# Fitting a nanobody to the helices of a DUF5655 domain

The site on this DUF5655 domain-containing protein from Actinomycetota posed an awkward chemical problem: a helical surface rich in alanine and leucine, bordered by charged residues. A binder had to cover the nonpolar part without stranding those charges away from water.

Target: MSVEDYLATAPEHERPVAAALIAHAAGLEEAVVEPVSVGLILKRRSTFVMARTMTRWVSLGISLPRVVADPAPDRKVQQYSSTYHHVWNVRTVDDLLPLLGLVDEAYEADA

Starting nanobody: QVQLVETGGGLVQAGGSLRLSCATSGFTLSRNVNGWYRQAPGKERELVASIFRAGVTIYADSVKGRFTISRDNAKNTISLEMNSLKPDDTAVYYCNILLLGGGSEHNWGQGTQVTVSS

Folding the sequences together gives this model.
């Protein structure tokens, strides 16, 4: 499934958020956007962002080299080796925009 | 020193057009997310349109097909072309640059009033 096909078939509540995430990822030269069964992932060396489709929001997972408290994650931060998996519940593009700097940080850390 | 200054607002009849412009200084537009927001009386500020680093644009559903965001990196301007205006588009329109370094930081202009009469 292509990214274009994914957007065309995405639920209405997710489509604007997914489109914005894809738009942002287009500026990350080594990032690959990949549709998966549960949503979208962004990969460089590994998966650094996972956007999971939920009933009425997108569960945005970002793998960072540190624990982030602001904005406060919506799930307990889980450590996996040297990375920390954070989850935010994103309902709108405006919910996503403050997180894009963290997406960049995750991308840079996954060099 | 950084600045964002909106111009081009005003009073226009329904069905009319306006072009908003945002003069910026102290920013590199192509390295950040640029946008237009609006706030009507008694309502929360809402995203209208964004243009991302790679030039990809997104729009609120309420304005798709009627509004066009663009930027001119050489002139440091962000524009919003507004066509087929409706009374519901009446709001203060704000230019925004989202700085992405380190964490995300919104930078706002002062706003320009758009009033659409029936």
């Amino acid at each position: 499934m292509s990214v274009e096909d994914y957007l065309a078939t995405a639920p209405e509540h997710e489509r604007p958020v997914a489109a914005a995430l894809i738009a942002h990822a287009a500026g990350l030269e080594e990032a690959v956007v990949e549709p998966v069964s549960v949503g979208l992932i962004l990969k460089r060396r590994s998966t650094f962002v996972m956007a999971r489709t939920m009933t009425r929001w997108v569960s945005l997972g970002i793998s960072l080299p540190r624990v982030v408290a602001d904005p406060a994650p919506d799930r307990k931060v889980q450590q996996y080796s040297s990375t920390y998996h954070h989850v935010w519940n994103v309902r709108t593009v405006d919910d996503l925009l403050p997180l894009l700097g963290l997406v960049d940080e995750a991308y840079e850390a996954d060099a | 020193q950084v600045q964002l200054v909106e111009t081009g607002g005003g009073l226009v009849q329904a069905g009319g057009s306006l072009r908003l412009s945002c003069a910026t200084s102290g920013f590199t537009l192509s390295r950040n997310v640029n946008g237009w927001y609006r706030q009507a009386p008694g309502k929360e500020r809402e995203l209208v349109a964004s243009i991302f680093r790679a030039g990809v644009t997104i729009y609120a559903d309420s304005v798709k097909g009627r509004f066009t965001i663009s930027r001119d990196n050489a002139k440091n301007t962000i524009s919003l072309e507004m066509n087929s205006l409706k009374p519901d588009d009446t709001a203060v329109y704000y230019c925004n640059i989202l700085l992405l370094g380190g964490g995300s930081e919104h930078n706002w202009g002062q706003g320009t009033q758009v009033t659409v009469s029936s």

Numbering is sequential along each chain, with no antibody scheme applied. All structures and binding changes came from a prediction model, and none was measured. Each mutant was built on the incumbent, the best design so far, and compared with it.

## R53F/S104I

In the binder's CDR2, Arg53 hydrogen-bonded to target His24 and formed a salt bridge with target Asp104; in CDR3, Ser104 hydrogen-bonded to the target backbone at Leu97, Pro98 and Gly101. So edited, the binder was predicted to bind far less strongly. No reliable complex emerged, perhaps because neither replacement side chain could hydrogen-bond.

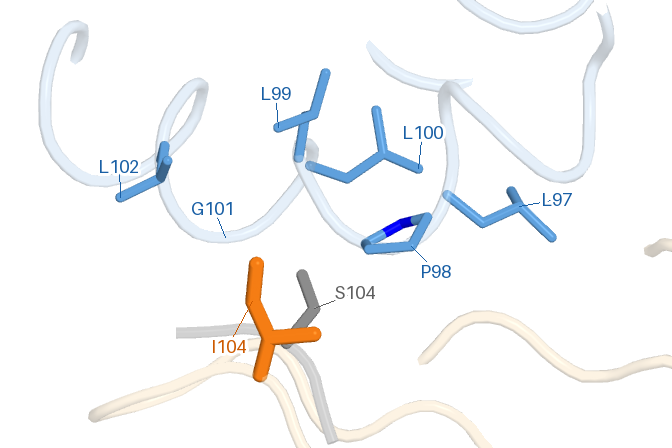
S104I overlaid on the earlier pose, with the old side chain gray, the new orange, and target residues including Leu97, Pro98 and Gly101 blue. Here and below, any dashes link polar atoms that lie close in one sampled model; the text counts only contacts that most of the models share.

## V56Y/G102L

Binder Val56, in CDR2, rested on target Ala23, while CDR3's Gly102 had no lasting contact. For this mutant, predicted binding deteriorated sharply. Tyr56 covered target Ala23 and Ala26, and Leu102 reached target Glu105, so the added contacts did not explain the loss.

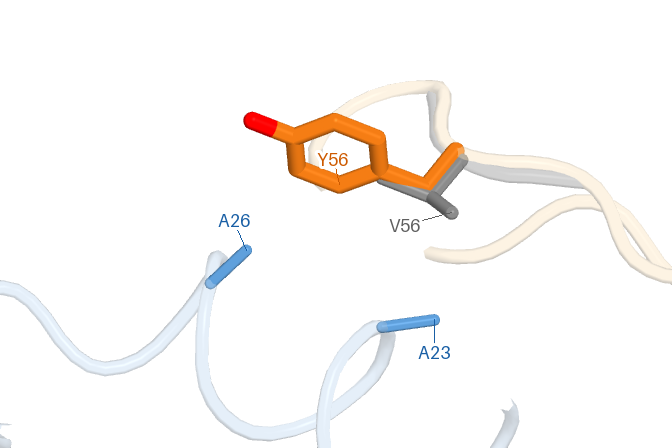
V56Y beside target Ala23 and Ala26.

## V56L/L100Y

Val56 changed again, together with CDR3's Leu100, which leaned on the target's own Leu100. Computed affinity fell steeply. Leu56 still met target Ala23, and Tyr100 spread over target His24, Leu100 and Gly101. Extra bulk may have disturbed the fit at either position.

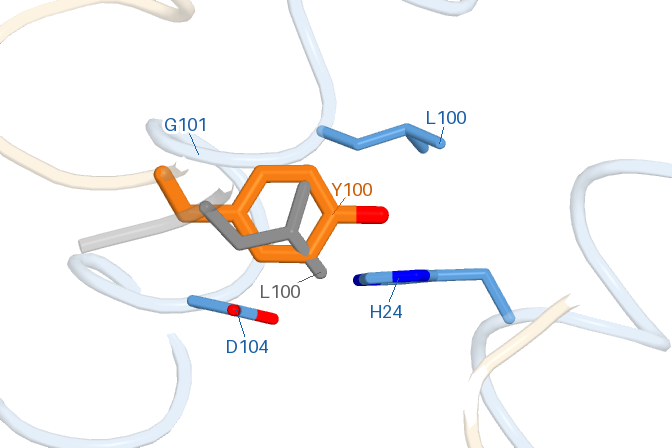
L100Y with target His24, Leu100, Gly101 and Asp104.

## F52P/G102K

CDR2's Phe52 lay against target Ala20, Ala23, His24 and Leu97; binder Gly102 was unengaged. This pair was expected to weaken binding greatly. The model could not place the mutant with confidence, plausibly because proline removed the ring spanning that patch and constrained the backbone.

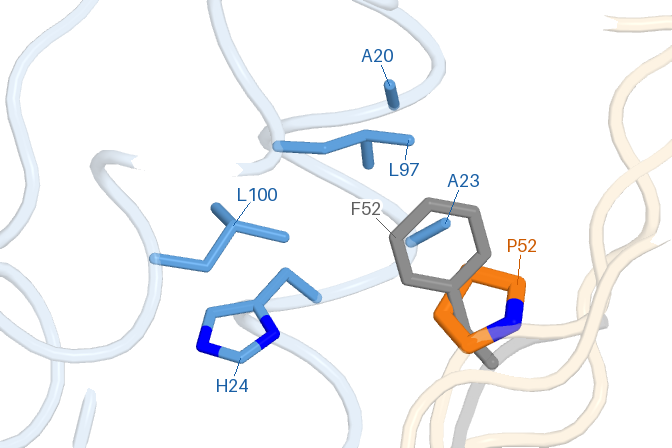
F52P overlaid on the earlier pose, near target Ala20, Ala23, His24 and Leu97.

## I58T/L100I

CDR2's Ile58 touched target Ala20 and Val93, and binder Leu100 touched target Leu100. Predicted binding persisted essentially unchanged. Thr58 met target Ala19 instead, Ile100 kept its partner, and framework Tyr37 settled against target Asp94. Binder Ser104 lost its bonds to target Leu97 and Gly101, hinting that these were dispensable. The incumbent stayed.

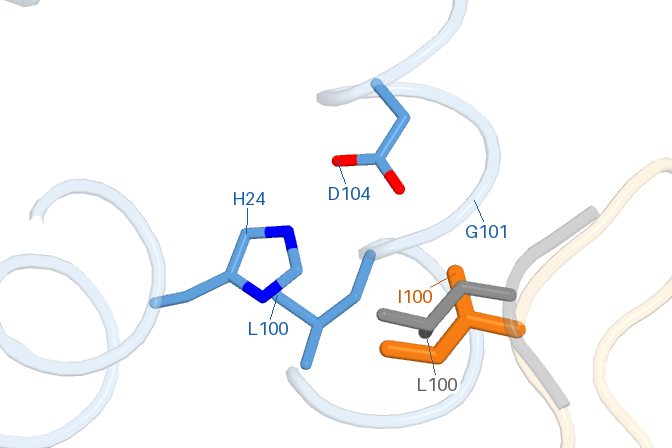
L100I with target His24, Leu100, Gly101 and Asp104.

## R53Y/S104H

Aromatic rings replaced binder Arg53, the partner of target His24 and Asp104, and Ser104, which bonded to target backbone. Modelled affinity dropped a long way. Tyr53 contacted target His24 and Gly27 and hydrogen-bonded to Asp104, while His104 merely rested on target Pro98. A neutral hydroxyl may have been a poor substitute for the salt bridge.

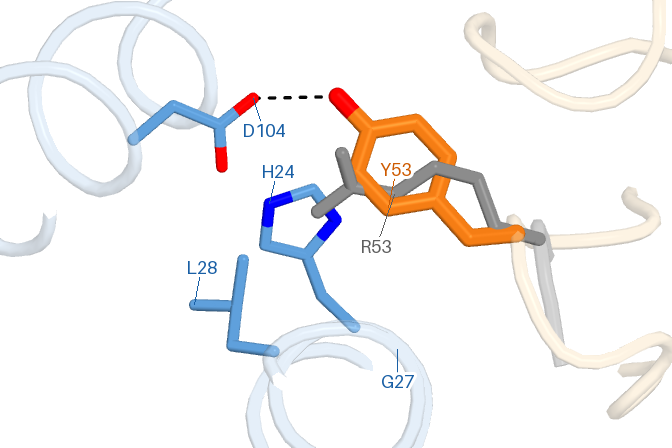
R53Y among target His24, Gly27, Leu28 and Asp104.

## F52I/A54L

Binder Phe52 covered the patch around target His24, and its CDR2 neighbor Ala54 touched target Ala26. The mutant was predicted to bind much less strongly. Its placement was uncertain; losing the flat ring or crowding position 54 could each have been responsible.

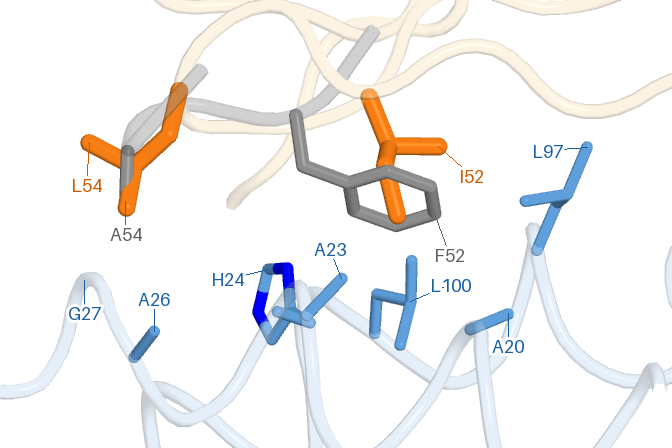
F52I and A54L near target Ala20, Ala23, His24, Ala26 and Leu97.

## V33M/V56T

CDR1's Val33 grazed target Leu100, and binder Val56 sat on target Ala23. Computed binding deteriorated markedly. Met33 reached target Leu97 and Leu100, and Thr56 kept its contact, but binder Arg53 lost its bond to target His24, and binder His106 left target Leu97. The longer methionine may have displaced its neighbors, or threonine's hydroxyl may have suited the alanine surface poorly.

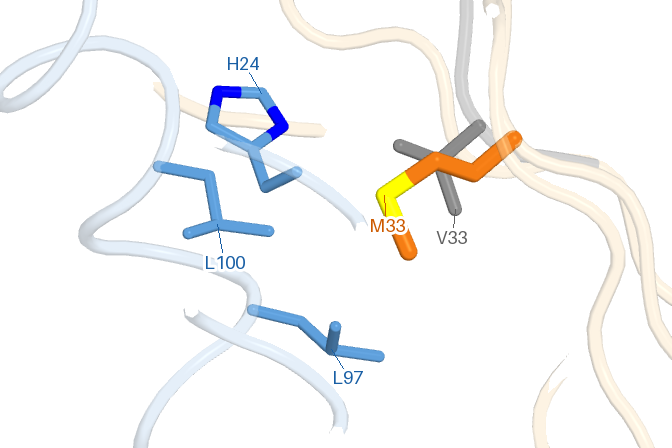
V33M facing target His24, Leu97 and Leu100.

## R53I/L98I

Isoleucine replaced both the salt-bridging binder Arg53 and CDR3's Leu98, which touched target Leu97. Predicted affinity fell heavily. No trustworthy arrangement was found, consistent with target Asp104 needing its positive partner, although Ile98 may have contributed.

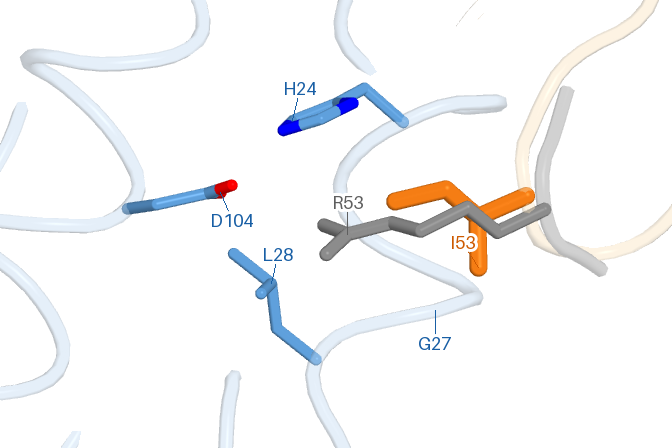
R53I near target His24, Gly27, Leu28 and Asp104.

## S50A/F52V

CDR2's Ser50 had no persistent contact, whereas binder Phe52 spanned the nonpolar patch. The model expected far weaker binding. Ala50 stayed unengaged, and Val52 kept target Ala23 and His24 but lost Ala20 and Leu97. Binder Arg53 also lost its bond to His24. Valine was probably too small to replace the ring.

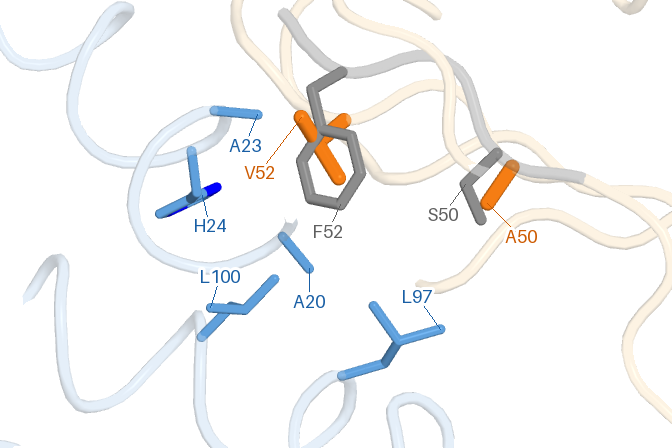
F52V and S50A with target Ala20, Ala23, His24 and Leu97.

## V56D/H106V

Binder Val56 rested on target Ala23, and CDR3's His106 on target Leu97. For this mutant, predicted binding deteriorated severely. The complex could not be modelled reliably; pressing a carboxylate against alanine would likely have been costly.

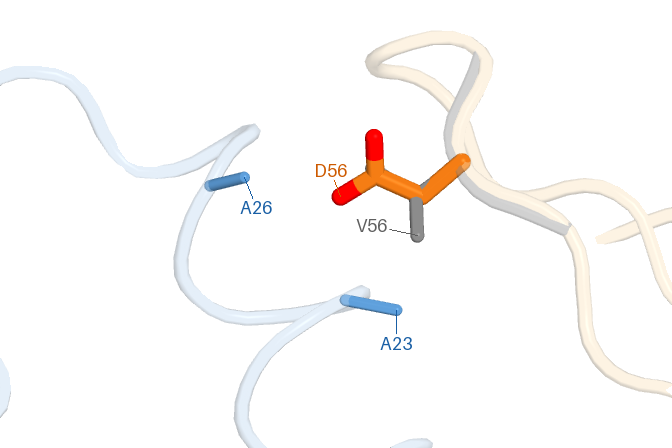
V56D overlaid on the earlier pose, beside target Ala23 and Ala26.

## R53E/S104N

These mutations reversed the charge of binder Arg53, opposite target Asp104, and enlarged the backbone-bonding Ser104. Computed affinity fell sharply. Asn104 retained bonds to target Pro98 and Gly101, but Glu53 disengaged, presumably repelled. Binder Arg31 took over the salt bridge without rescuing the mutant.

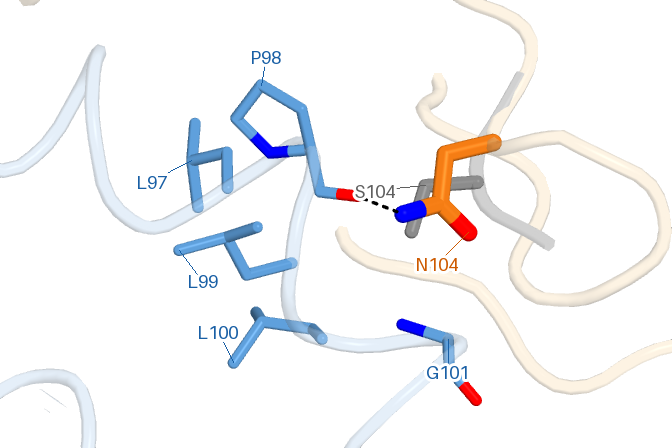
S104N alongside target Leu97, Pro98 and Gly101.

## A54P/S104N

The same change to binder Ser104 was paired with proline at Ala54, which touched target Ala26. Binding was predicted to be much weaker, and no dependable pose appeared. Proline may have distorted CDR2, though Asn104 could not be excluded as a cause.

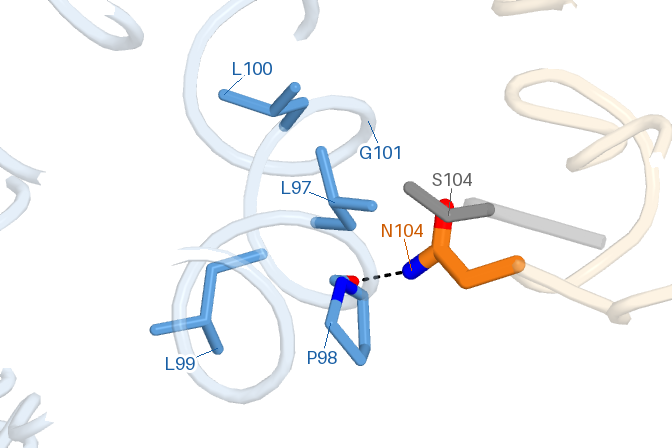
S104N near target Leu97, Pro98 and Gly101.

## V33I/G102P

Binder Val33 only brushed target Leu100, and Gly102 had no regular partner. Predicted binding improved, and this mutant became the incumbent. Ile33 lightly touched target His24, Leu97 and Leu100, and Pro102 grazed target Arg66. Binder Ser104 kept only its bond to target Pro98, and His106 loosened from target Leu97. The contacts offered little explanation, though proline may have stiffened CDR3 favorably.

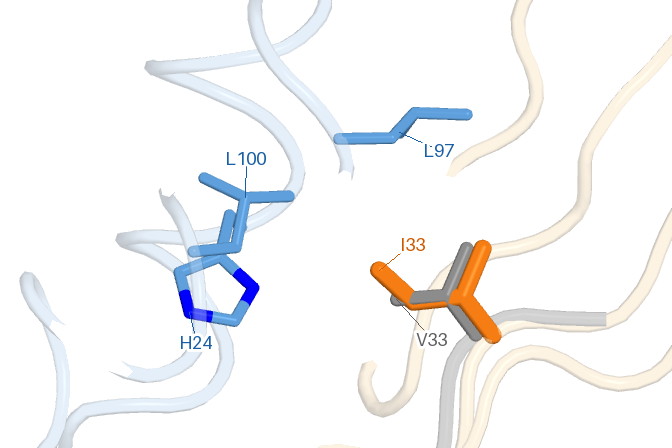
V33I facing target His24, Leu97 and Leu100.

## F52L/L98Q

Binder Phe52 and Leu98 both lay against target Leu97, with Phe52 also covering Ala20, Ala23 and His24. Modelled affinity fell far below the incumbent's. No convincing complex formed, perhaps because a smaller side chain and a polar one together left the patch poorly covered.

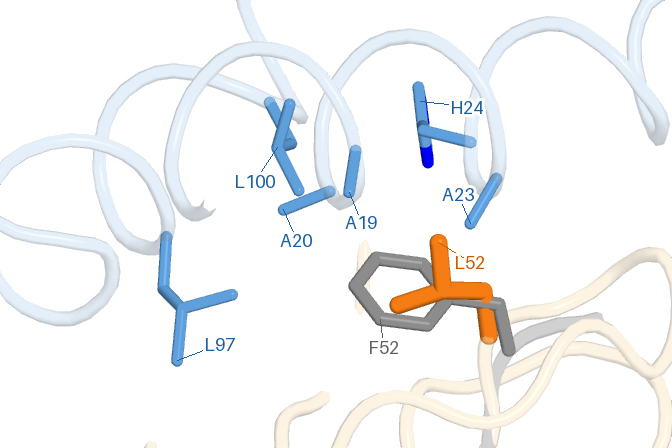
F52L overlaid on the earlier pose, near target Ala20, Ala23, His24 and Leu97.

## S104A/H106R

Binder Ser104 still bonded to the backbone of target Pro98, while His106 scarcely reached target Leu97. The mutant was predicted to bind more strongly and became the incumbent. Ala104 rested on Pro98, and Arg106 engaged target Asp94 through a salt bridge and a backbone hydrogen bond; binder Tyr37 also pressed against Asp94. The charge pair offered a plausible reason, although neither mutation was tested alone.

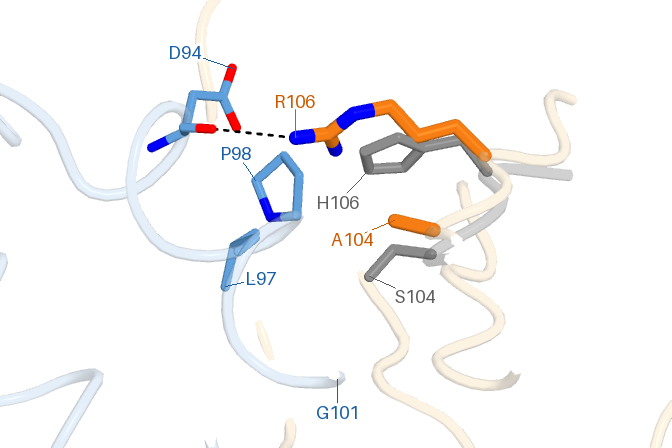
S104A and H106R with target Asp94, Leu97, Pro98 and Gly101.

## L98F/L99V

Binder Leu98 touched target Leu97, while the adjacent Leu99 made no consistent contact. Computed binding improved, and both mutations were carried forward. Phe98 covered target Leu97 and Pro98, Val99 stayed unengaged, and binder Ala104 left Pro98. Binder Ile33 closed on Leu97, and framework Asp61 paired with target Arg15. The broader ring may have seated the whole nanobody better.

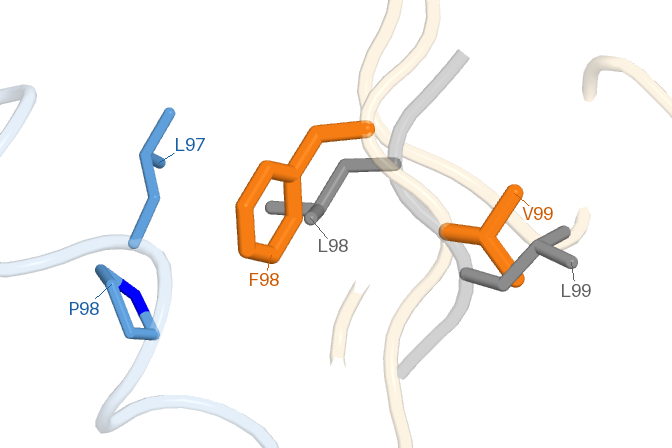
L98F and L99V beside target Leu97 and Pro98.

## F98Y/G101S

Binder Phe98 spanned target Leu97 and Pro98, and CDR3's Gly101 skimmed the target's Gly101. Predicted affinity held roughly steady, so the incumbent remained. Tyr98 kept only Leu97, Ser101 found no partner, and binder Ile33 and Phe52 slipped off Leu97. Closer contact between binder Arg106 and target Asp94 may have compensated.

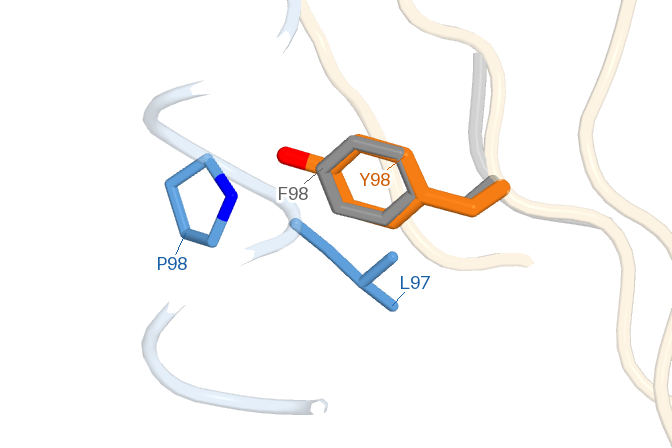
F98Y beside target Leu97 and Pro98.

## V33I/L98F/L99V/G102P/S104A/H106R

The best design carried these mutations and was predicted to bind far more strongly than the starting nanobody, with a confidently modelled interface.

Final nanobody: QVQLVETGGGLVQAGGSLRLSCATSGFTLSRNINGWYRQAPGKERELVASIFRAGVTIYADSVKGRFTISRDNAKNTISLEMNSLKPDDTAVYYCNIFVLGPGAERNWGQGTQVTVSS

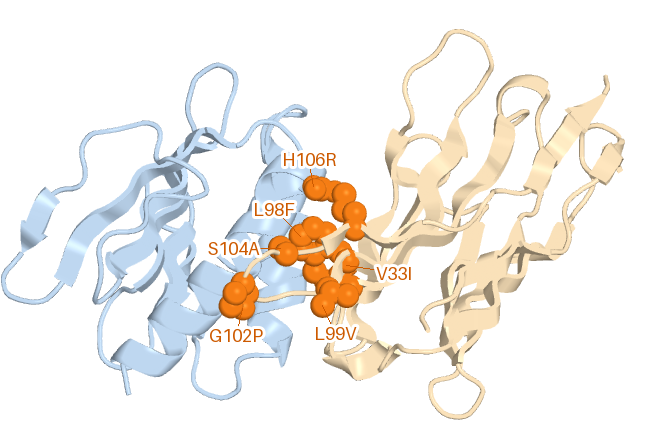
The final complex, with the target pale blue, the binder pale orange and the mutated side chains as orange spheres.

## What the predictions favored

The predictions favored keeping the binder's CDR2 core: aromatic Phe52 over target Ala20, Ala23, His24 and Leu97, positive Arg53 at target His24 and Asp104, and compact, nonpolar Ala54 and Val56 against target Ala26 and Ala23. Every mutant altering these positions fared far worse, though always with a second mutation present. Smaller side chains at 52, neutral or acidic ones at 53, leucine or proline at 54, and bulk or polarity at 56 looked best avoided.

Around target Leu97, Pro98 and Leu100, the model preferred nonpolar cover: binder Ile33, an aromatic ring at 98, and leucine or isoleucine at 100. In the framework, Leu47 covered target Val93, Tyr37 bonded to target Asp94, and Asp61 paired with target Arg15 despite lying near Glu12. Binder Arg106 suited Asp94, although only its backbone hydrogen bond persisted in the final model. Proline at binder position 102 and alanine at 104 accompanied gains, whereas Ser104's hydrogen bonds appeared expendable. Simply reaching more target residues with a larger side chain was no guarantee of better predicted binding.